# Recognition of a DUF493 protein by a designed minibinder

The target was a DUF493 domain-containing protein from Flavobacteriales.

Target sequence: MEEFEGLKVQLEQTDFPQVYFFKFIVPNKNDNVARVSALYSSDTQVQMKPSSSGKFISMSAKQVMLSADEIISIYKKASAIEGIISL

Starting binder sequence: GRRRLSEAEAQELVSEMAELLDDEAIEQMMENAISEIAIRVASSKKGRKKLIKKLRKIYKKLSRKEKIEIARQILMEKIKAVL

Structure prediction before any mutation:
Amino acid sequence: MEEFEGLKVQLEQTDFPQVYFFKFIVPNKNDNVARVSALYSSDTQVQMKPSSSGKFISMSAKQVMLSADEIISIYKKASAIEGIISL
Amino acid sequence: GRRRLSEAEAQELVSEMAELLDDEAIEQMMENAISEIAIRVASSKKGRKKLIKKLRKIYKKLSRKEKIEIARQILMEKIKAVL
């Protein structure tokens, strides 16, 4: 079963390389912040914003991606993080 | 062990997560939802492309309030799938 089939269909209709916007919402734990940050190249800037209660953190990044498969690889790695919401 | 979330608890989490959405995130959520609908509904590559185009047209006509409401529904679905 292809969990990301819809995303792949969308991405393959676009041109590469492209700047792709990633946004994840994770439970606010230091381990989760580190794991999401590690999805990106070392020079990618990650923006973080906690929710008002502090229960969640949004983590946003823009990174140049060379292919649809490269983007999907990031989503697949992100999906292993417990409680992550991939946007 | 964890208990199943009540509807009220789930709505509270959705509202808290929705405060973290900017316009760029909402646009991406809409595009992803459109593609997922097209995959589930259309059985051919040509049919998927046509449906995506039609759904984008509908989405562009939505107000910001309507887009936010759809984004909240998407968040609810994602929360239920994860929790």

All structures and changes in binding described here were predicted by computation, and none was observed experimentally.

## Helix 1 and the adjoining loop

The L20E mutant of the binder was predicted to be very harmful. In the starting design, which served as the template, Leu20 of helix 1 lay against the target's Ile25, Lys49, Ser51 and Ser58, and its backbone hydrogen-bonded to Lys23. With glutamate, no reliable complex was modelled. The site probably needed a hydrophobic side chain, since burying a carboxylate means stripping away its water.

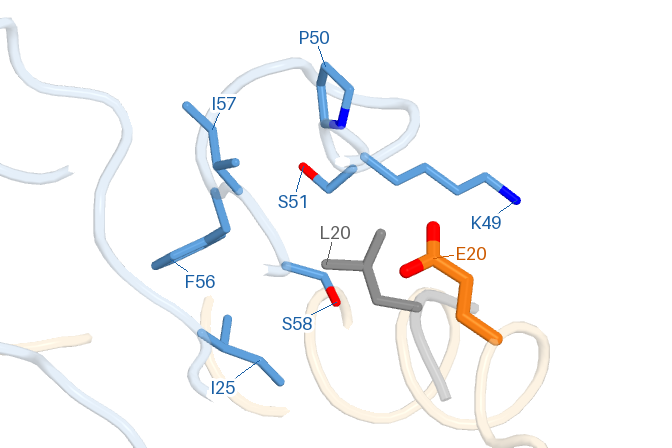
L20E beside the target's Ile25, Lys49, Ser51 and Ser58, with the old side chain gray, the new one orange and target residues blue. The close-ups each come from a single predicted structure, whose polar contacts are dashed; the text counts only contacts that most of the models share.

Combining L21P, E24R and Q28N was also expected to reduce affinity severely, and left the binding mode uncertain. Loop residue Leu21 had only grazed the target. In helix 2, Glu24 had rested on the target's Phe21 and formed a salt bridge with Lys62, while Gln28 had hydrogen-bonded to the backbone of Phe21 and Leu87. Proline may have distorted the loop, or arginine repelled Lys62, but the effects could not be separated.

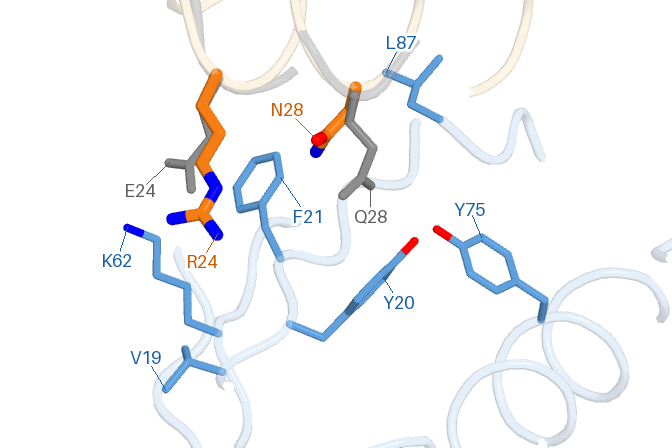
Q28N and E24R laid onto the earlier design's pose, near the target's Phe21, Lys62 and Leu87.

The mutant with L13I, D22V and K78L was predicted to be harmless, although it did not replace the template. Ile13, like leucine, touched the target's Phe56. Val22 gave up the aspartate's salt bridge to Lys23, and Leu78 in helix 4 kept Ile85 but lost Leu87 and a hydrogen bond to the Ser86 backbone. These interactions seemed dispensable, unless new contacts, such as binder Ala25 with target Phe21, compensated.

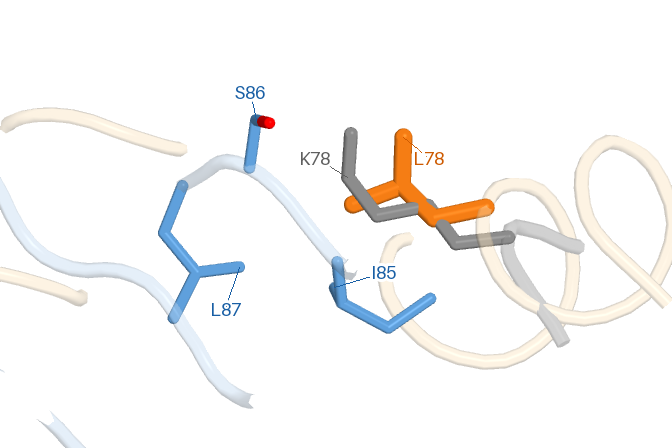
K78L beside the target's Ile85, Ser86 and Leu87.

## Helix 2 and its neighbors

E31N was expected to enhance affinity, and this mutant became the template. Both glutamate and asparagine at this helix 2 position merely brushed the target's Gln10, so the contacts did not explain the gain. Removing a negative charge at the edge of the interface may have contributed.

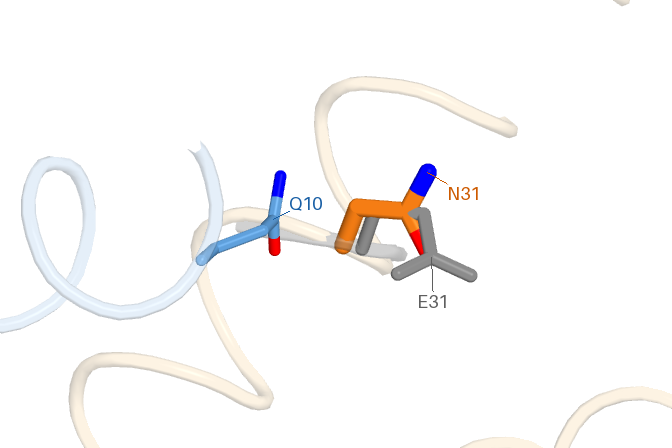
E31N near the target's Gln10.

Together, E24Q, Q28N and I39V were predicted to be harmless, and the template was kept. Gln24 stayed on the target's Phe21 without the Lys62 salt bridge. The shorter Asn28 lost the glutamine's packing on Tyr20 and its hydrogen bonds to Tyr75 and the backbone of Phe21 and Leu87. Val39 retained Glu5 but not Gly6 or Val9. New packing, including binder Leu20 on target Phe56, may have offset these losses.

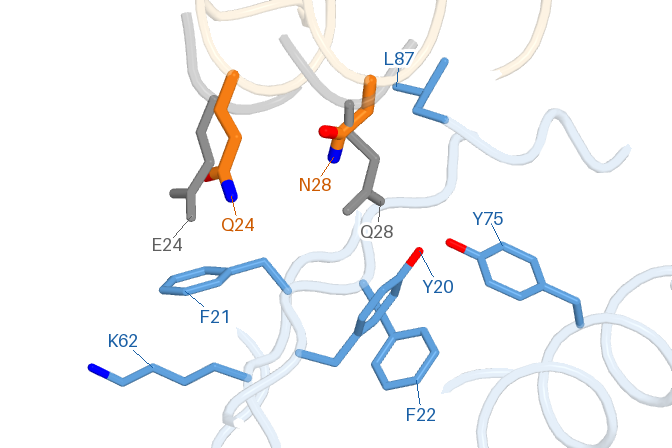
Q28N and E24Q near the target's Tyr20, Phe21, Lys62, Tyr75 and Leu87.

For L21F with E36P and V82I, a large reduction in affinity was expected. Phe21 of the binder reached the target's Leu87 more fully than leucine had, while Ile82 in helix 4 held Ile85 but lost Gly83. Pro36 gave up only a marginal contact with Gly6. Because proline lacks the amide hydrogen that a helix uses for bonding, disruption of helix 2 was a plausible, though untested, cause.

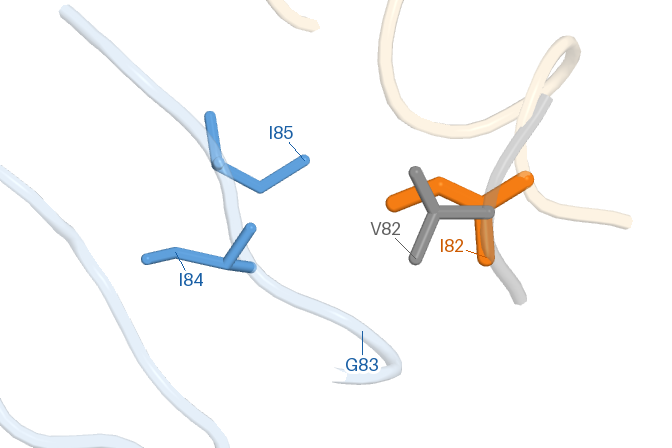
V82I beside the target's Gly83, Ile84 and Ile85.

The substitutions E16D, A25E and I79T were predicted to be very harmful as a set, and gave no dependable complex. Glu16 in helix 1 had hydrogen-bonded to the target's Ser51 and Ser53 and lain against Lys55 and Phe56. Ala25 had sat against Lys23, and Ile79 had only skimmed Ile85. Aspartate may have been too short to reach the serines, or glutamate too large for the alanine's place.

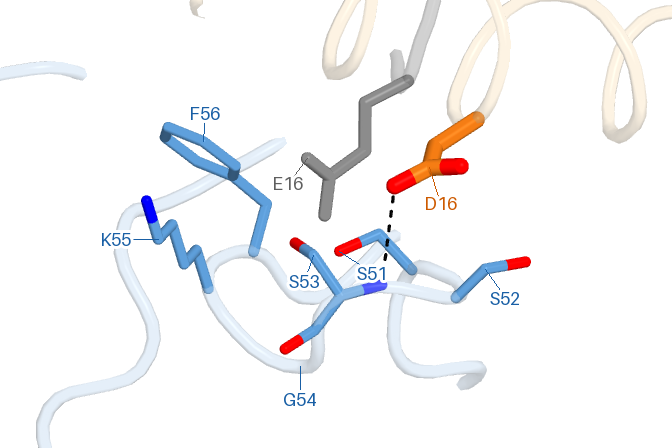
E16D beside the target's loop from Ser51 to Gly54, with Lys55 and Phe56.

A mutant carrying E24Q, N32Q and A42G was predicted to be helpful and was adopted as the template. Gln24 again kept the target's Phe21 without pairing with Lys62, further evidence that this salt bridge was unnecessary. Asn32 had lightly touched Leu7, Gln10 and Leu87, and the longer glutamine also approached Tyr20 and Tyr75. Loop position 42 had no lasting target contact with either residue. Better filling by Gln32 was possible, but no substitution could be credited alone.

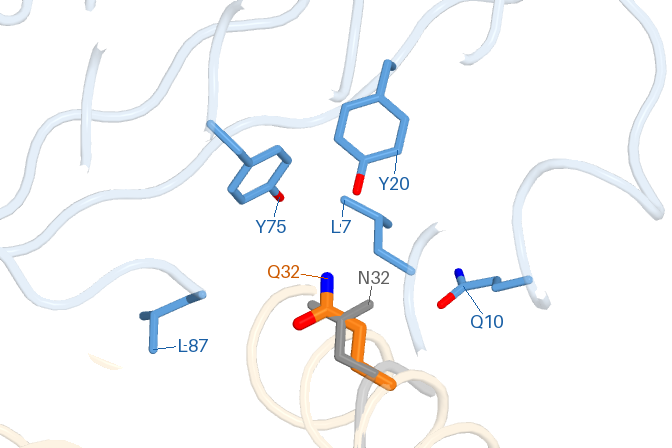
N32Q among the target's Leu7, Gln10, Tyr20, Tyr75 and Leu87.

## The target's serine loop, helix and hydrophobic patch

L13K, E19D and Q24K together were expected to reduce affinity greatly. Lys13 and Lys24 preserved the contacts with the target's Phe56 and Phe21, respectively, but placed positive charges near its Lys55 and Lys62. In helix 1, Glu19 had lain along Ser51 and Ser52 and hydrogen-bonded to the latter, whereas aspartate only grazed Lys49. Charge repulsion, the shorter reach, or both may have been responsible.

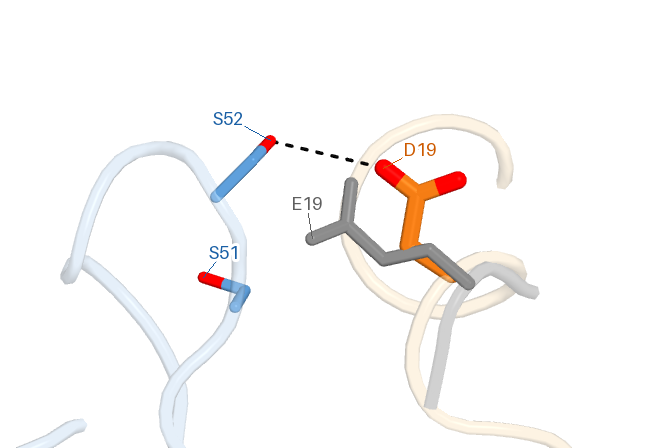
E19D near the target's Ser51 and Ser52.

On its own, E16P was predicted to be harmful. Proline still touched the target's Phe56, but the glutamate's hydrogen bonds to Ser51 and Ser53 disappeared, as did its contact with Lys55. A carboxylate is a good acceptor for serine hydroxyls, so the result suggested that these bonds mattered, although proline could also have strained helix 1.

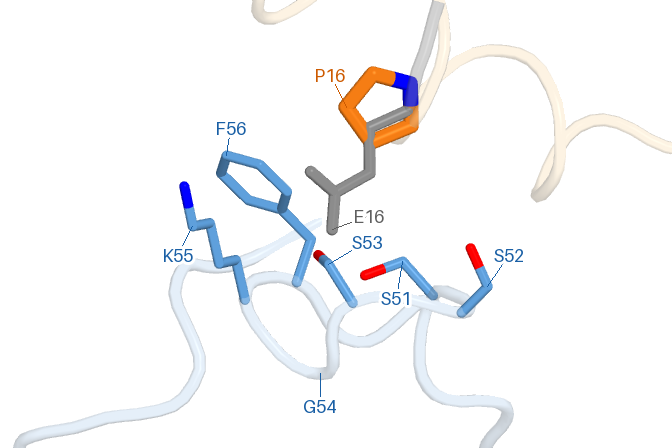
E16P beside the target's Ser51, Ser53, Lys55 and Phe56.

Another single substitution, S35Q, was predicted to be very harmful. Ser35 in helix 2 had sat against Gly6 of the target's helix. Glutamine kept that contact and added Gln10, while the binder's Val82 lost Ile85. These changes hardly explained so large an effect. Glycine lets helices approach closely, however, and a long side chain may have crowded the junction.

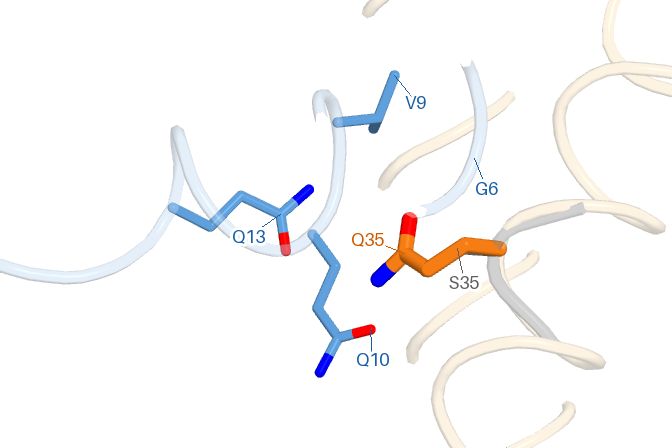
S35Q facing the target's Gly6, Val9, Gln10 and Gln13.

Enhanced affinity was expected from M17L, I39V and V82A, which together defined the new template. Leu17 in helix 1 kept the methionine's contacts with the target's Ile25 and Phe56 but not Ile85. Val39 still met Glu5 and Val9, and Ala82 retained Gly83 while releasing Ile85. Elsewhere, the binder's Ser35 gained Gln10, and its Glu19 loosened from the serine loop. The more compact side chains may have let the surfaces settle together, though their separate contributions were unknown.

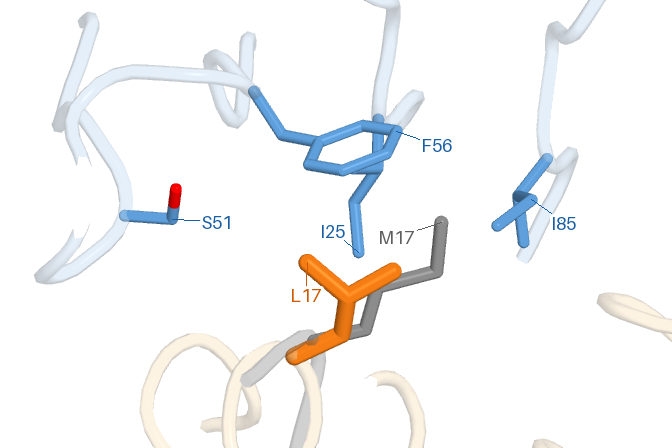
M17L near the target's Ile25, Phe56 and Ile85.

## Helices 3 and 4 and the interface rim

The binder substitution K49R was predicted to be harmless and was not retained. At this helix 3 position, lysine and arginine both made only glancing contact with the target's Gln13. Keeping the charge at a peripheral site apparently changed little.

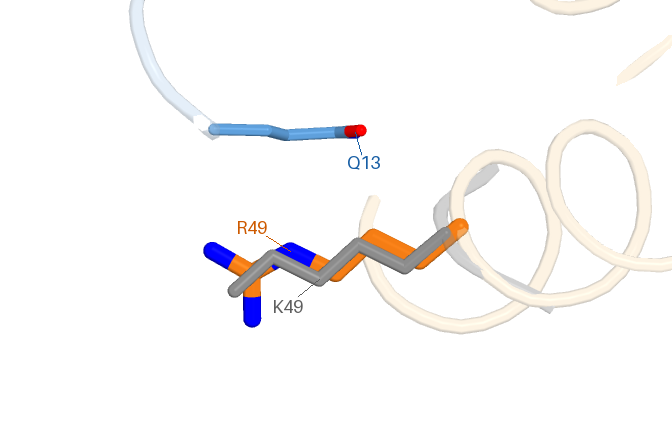
K49R near the target's Gln13.

M76L was likewise expected to leave affinity about the same, and the template stood. Neither side chain at this helix 4 position engaged the target consistently, and the exchange preserved hydrophobic character.

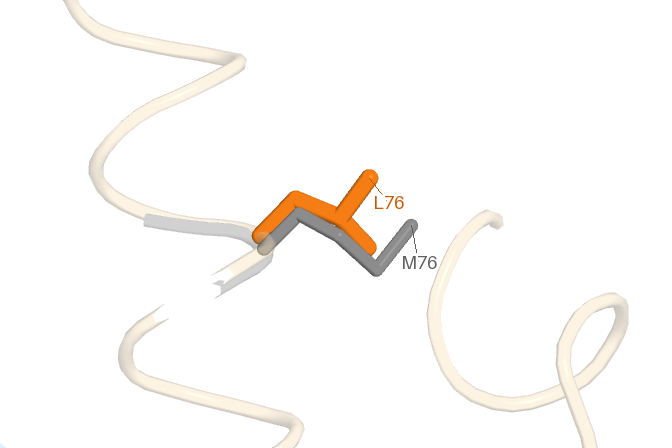
M76L, with no target residue close enough to be drawn.

The combination of L13I, D22Q and R48F was predicted to be harmful. Ile13 remained on the target's Phe56, and Gln22 hydrogen-bonded to Lys23, which Asp22 by then scarcely reached. In helix 3, Phe48 traded the arginine's salt bridge with Glu5 for packing on Val9. The binder's Leu20 also lost Ile25, and its Val39 lost Val9. Since L13I had appeared in a harmless mutant, the missing salt bridge and disturbed packing were likelier causes.

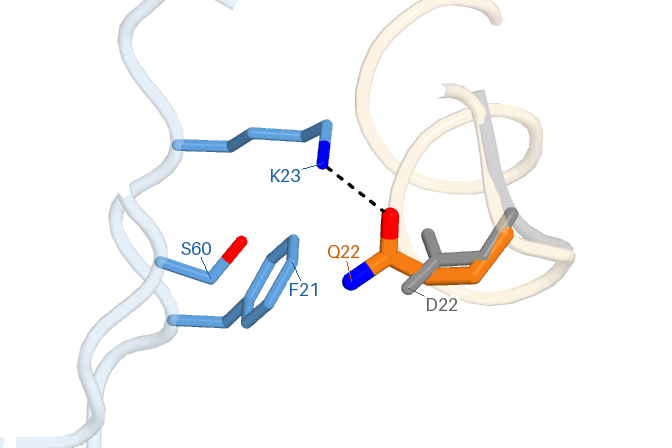
D22Q near the target's Phe21, Lys23 and Ser60.

With L13Y, I52S and I79M, affinity was expected to fall sharply. Tyr13 left the target's Phe56 and only skimmed Lys55. Ser52 in binder helix 3 lost the isoleucine's faint contacts with Val9 and Gln13, while Met79 remained marginal to Ile85. Tyrosine may have fitted poorly, or serine weakened the binder's own hydrophobic packing. Renewed hydrogen bonds from binder Glu19 to target Ser52 did not make up the difference.

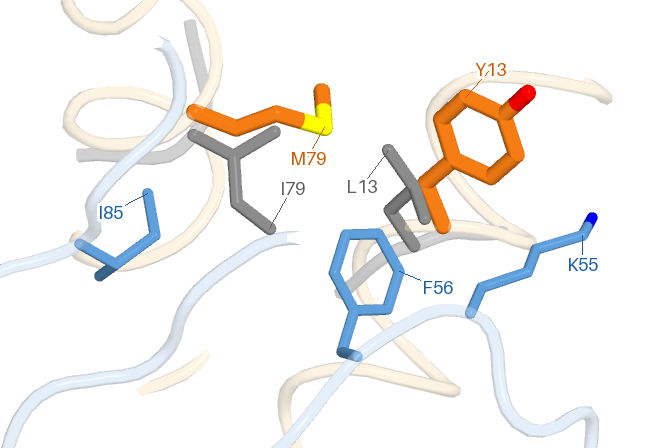
L13Y and I79M near the target's Lys55, Phe56 and Ile85.

The mutant bearing Q24L, Q32K and K78R was predicted to be very harmful. Leu24 stayed on the target's Phe21. Lys32 kept Leu7, reached Leu87, and hydrogen-bonded to Tyr75 and the Leu87 backbone. Arg78 held Ile85 but lost Leu87 and the Ser86 hydrogen bond, losses tolerated in the K78L mutant. The contacts thus offered no clear explanation, although burying lysine among leucines may have cost more than its new bonds returned.

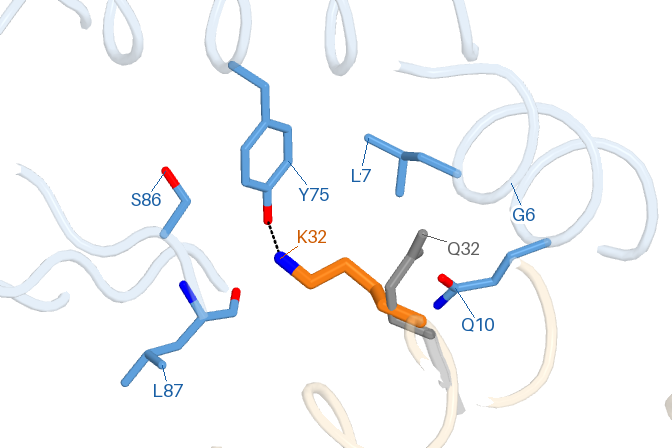
Q32K among the target's Leu7, Tyr75 and Leu87.

## The assembled complex

The best design carried M17L, E24Q, E31N, N32Q, I39V, A42G and V82A. Its interface was modelled with confidence, and it was expected to have much higher affinity than the starting binder.

Final binder sequence: GRRRLSEAEAQELVSELAELLDDQAIEQMMNQAISEIAVRVGSSKKGRKKLIKKLRKIYKKLSRKEKIEIARQILMEKIKAAL

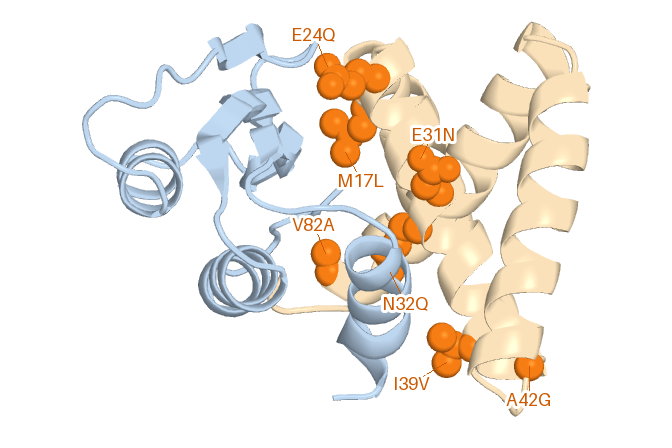
The final complex, with the target pale blue, the binder pale orange and side chains that differ from the start as orange spheres.

## What the target wanted from a binder

The predictions favored aliphatic side chains from helix 1 over the target's Ile25 and Phe56, supplied by Leu13, Leu17 and, most clearly, Leu20. They also favored Glu16, long enough to hydrogen-bond to the target's Ser51 and Ser53.

Along helix 2, they favored small residues at close approaches: Ser35 against the target's Gly6 and, less certainly, Ala25 against Lys23. Neutral amides suited binder positions 24, 31 and 32. Gln28 bonded to the target's Tyr75 and backbone, though asparagine was tolerated in one combination, and Met29 covered Leu87. Binder Val39 and Arg48 met the target's Glu5, the arginine through a salt bridge that appeared worth keeping. From helix 4, Lys78 and Ala82 lay along the target's C-terminal stretch, where fewer contacts were tolerated.

The clearest things to avoid were an acid at binder position 20, proline at 16 and a long side chain at 35. Positive charge at 13, 24 or 32, tyrosine at 13 and proline at 21 or 36 were suspect, but were tried only alongside other substitutions. Additional contacts did not reliably raise predicted affinity, and fit in size and polarity appeared to matter more.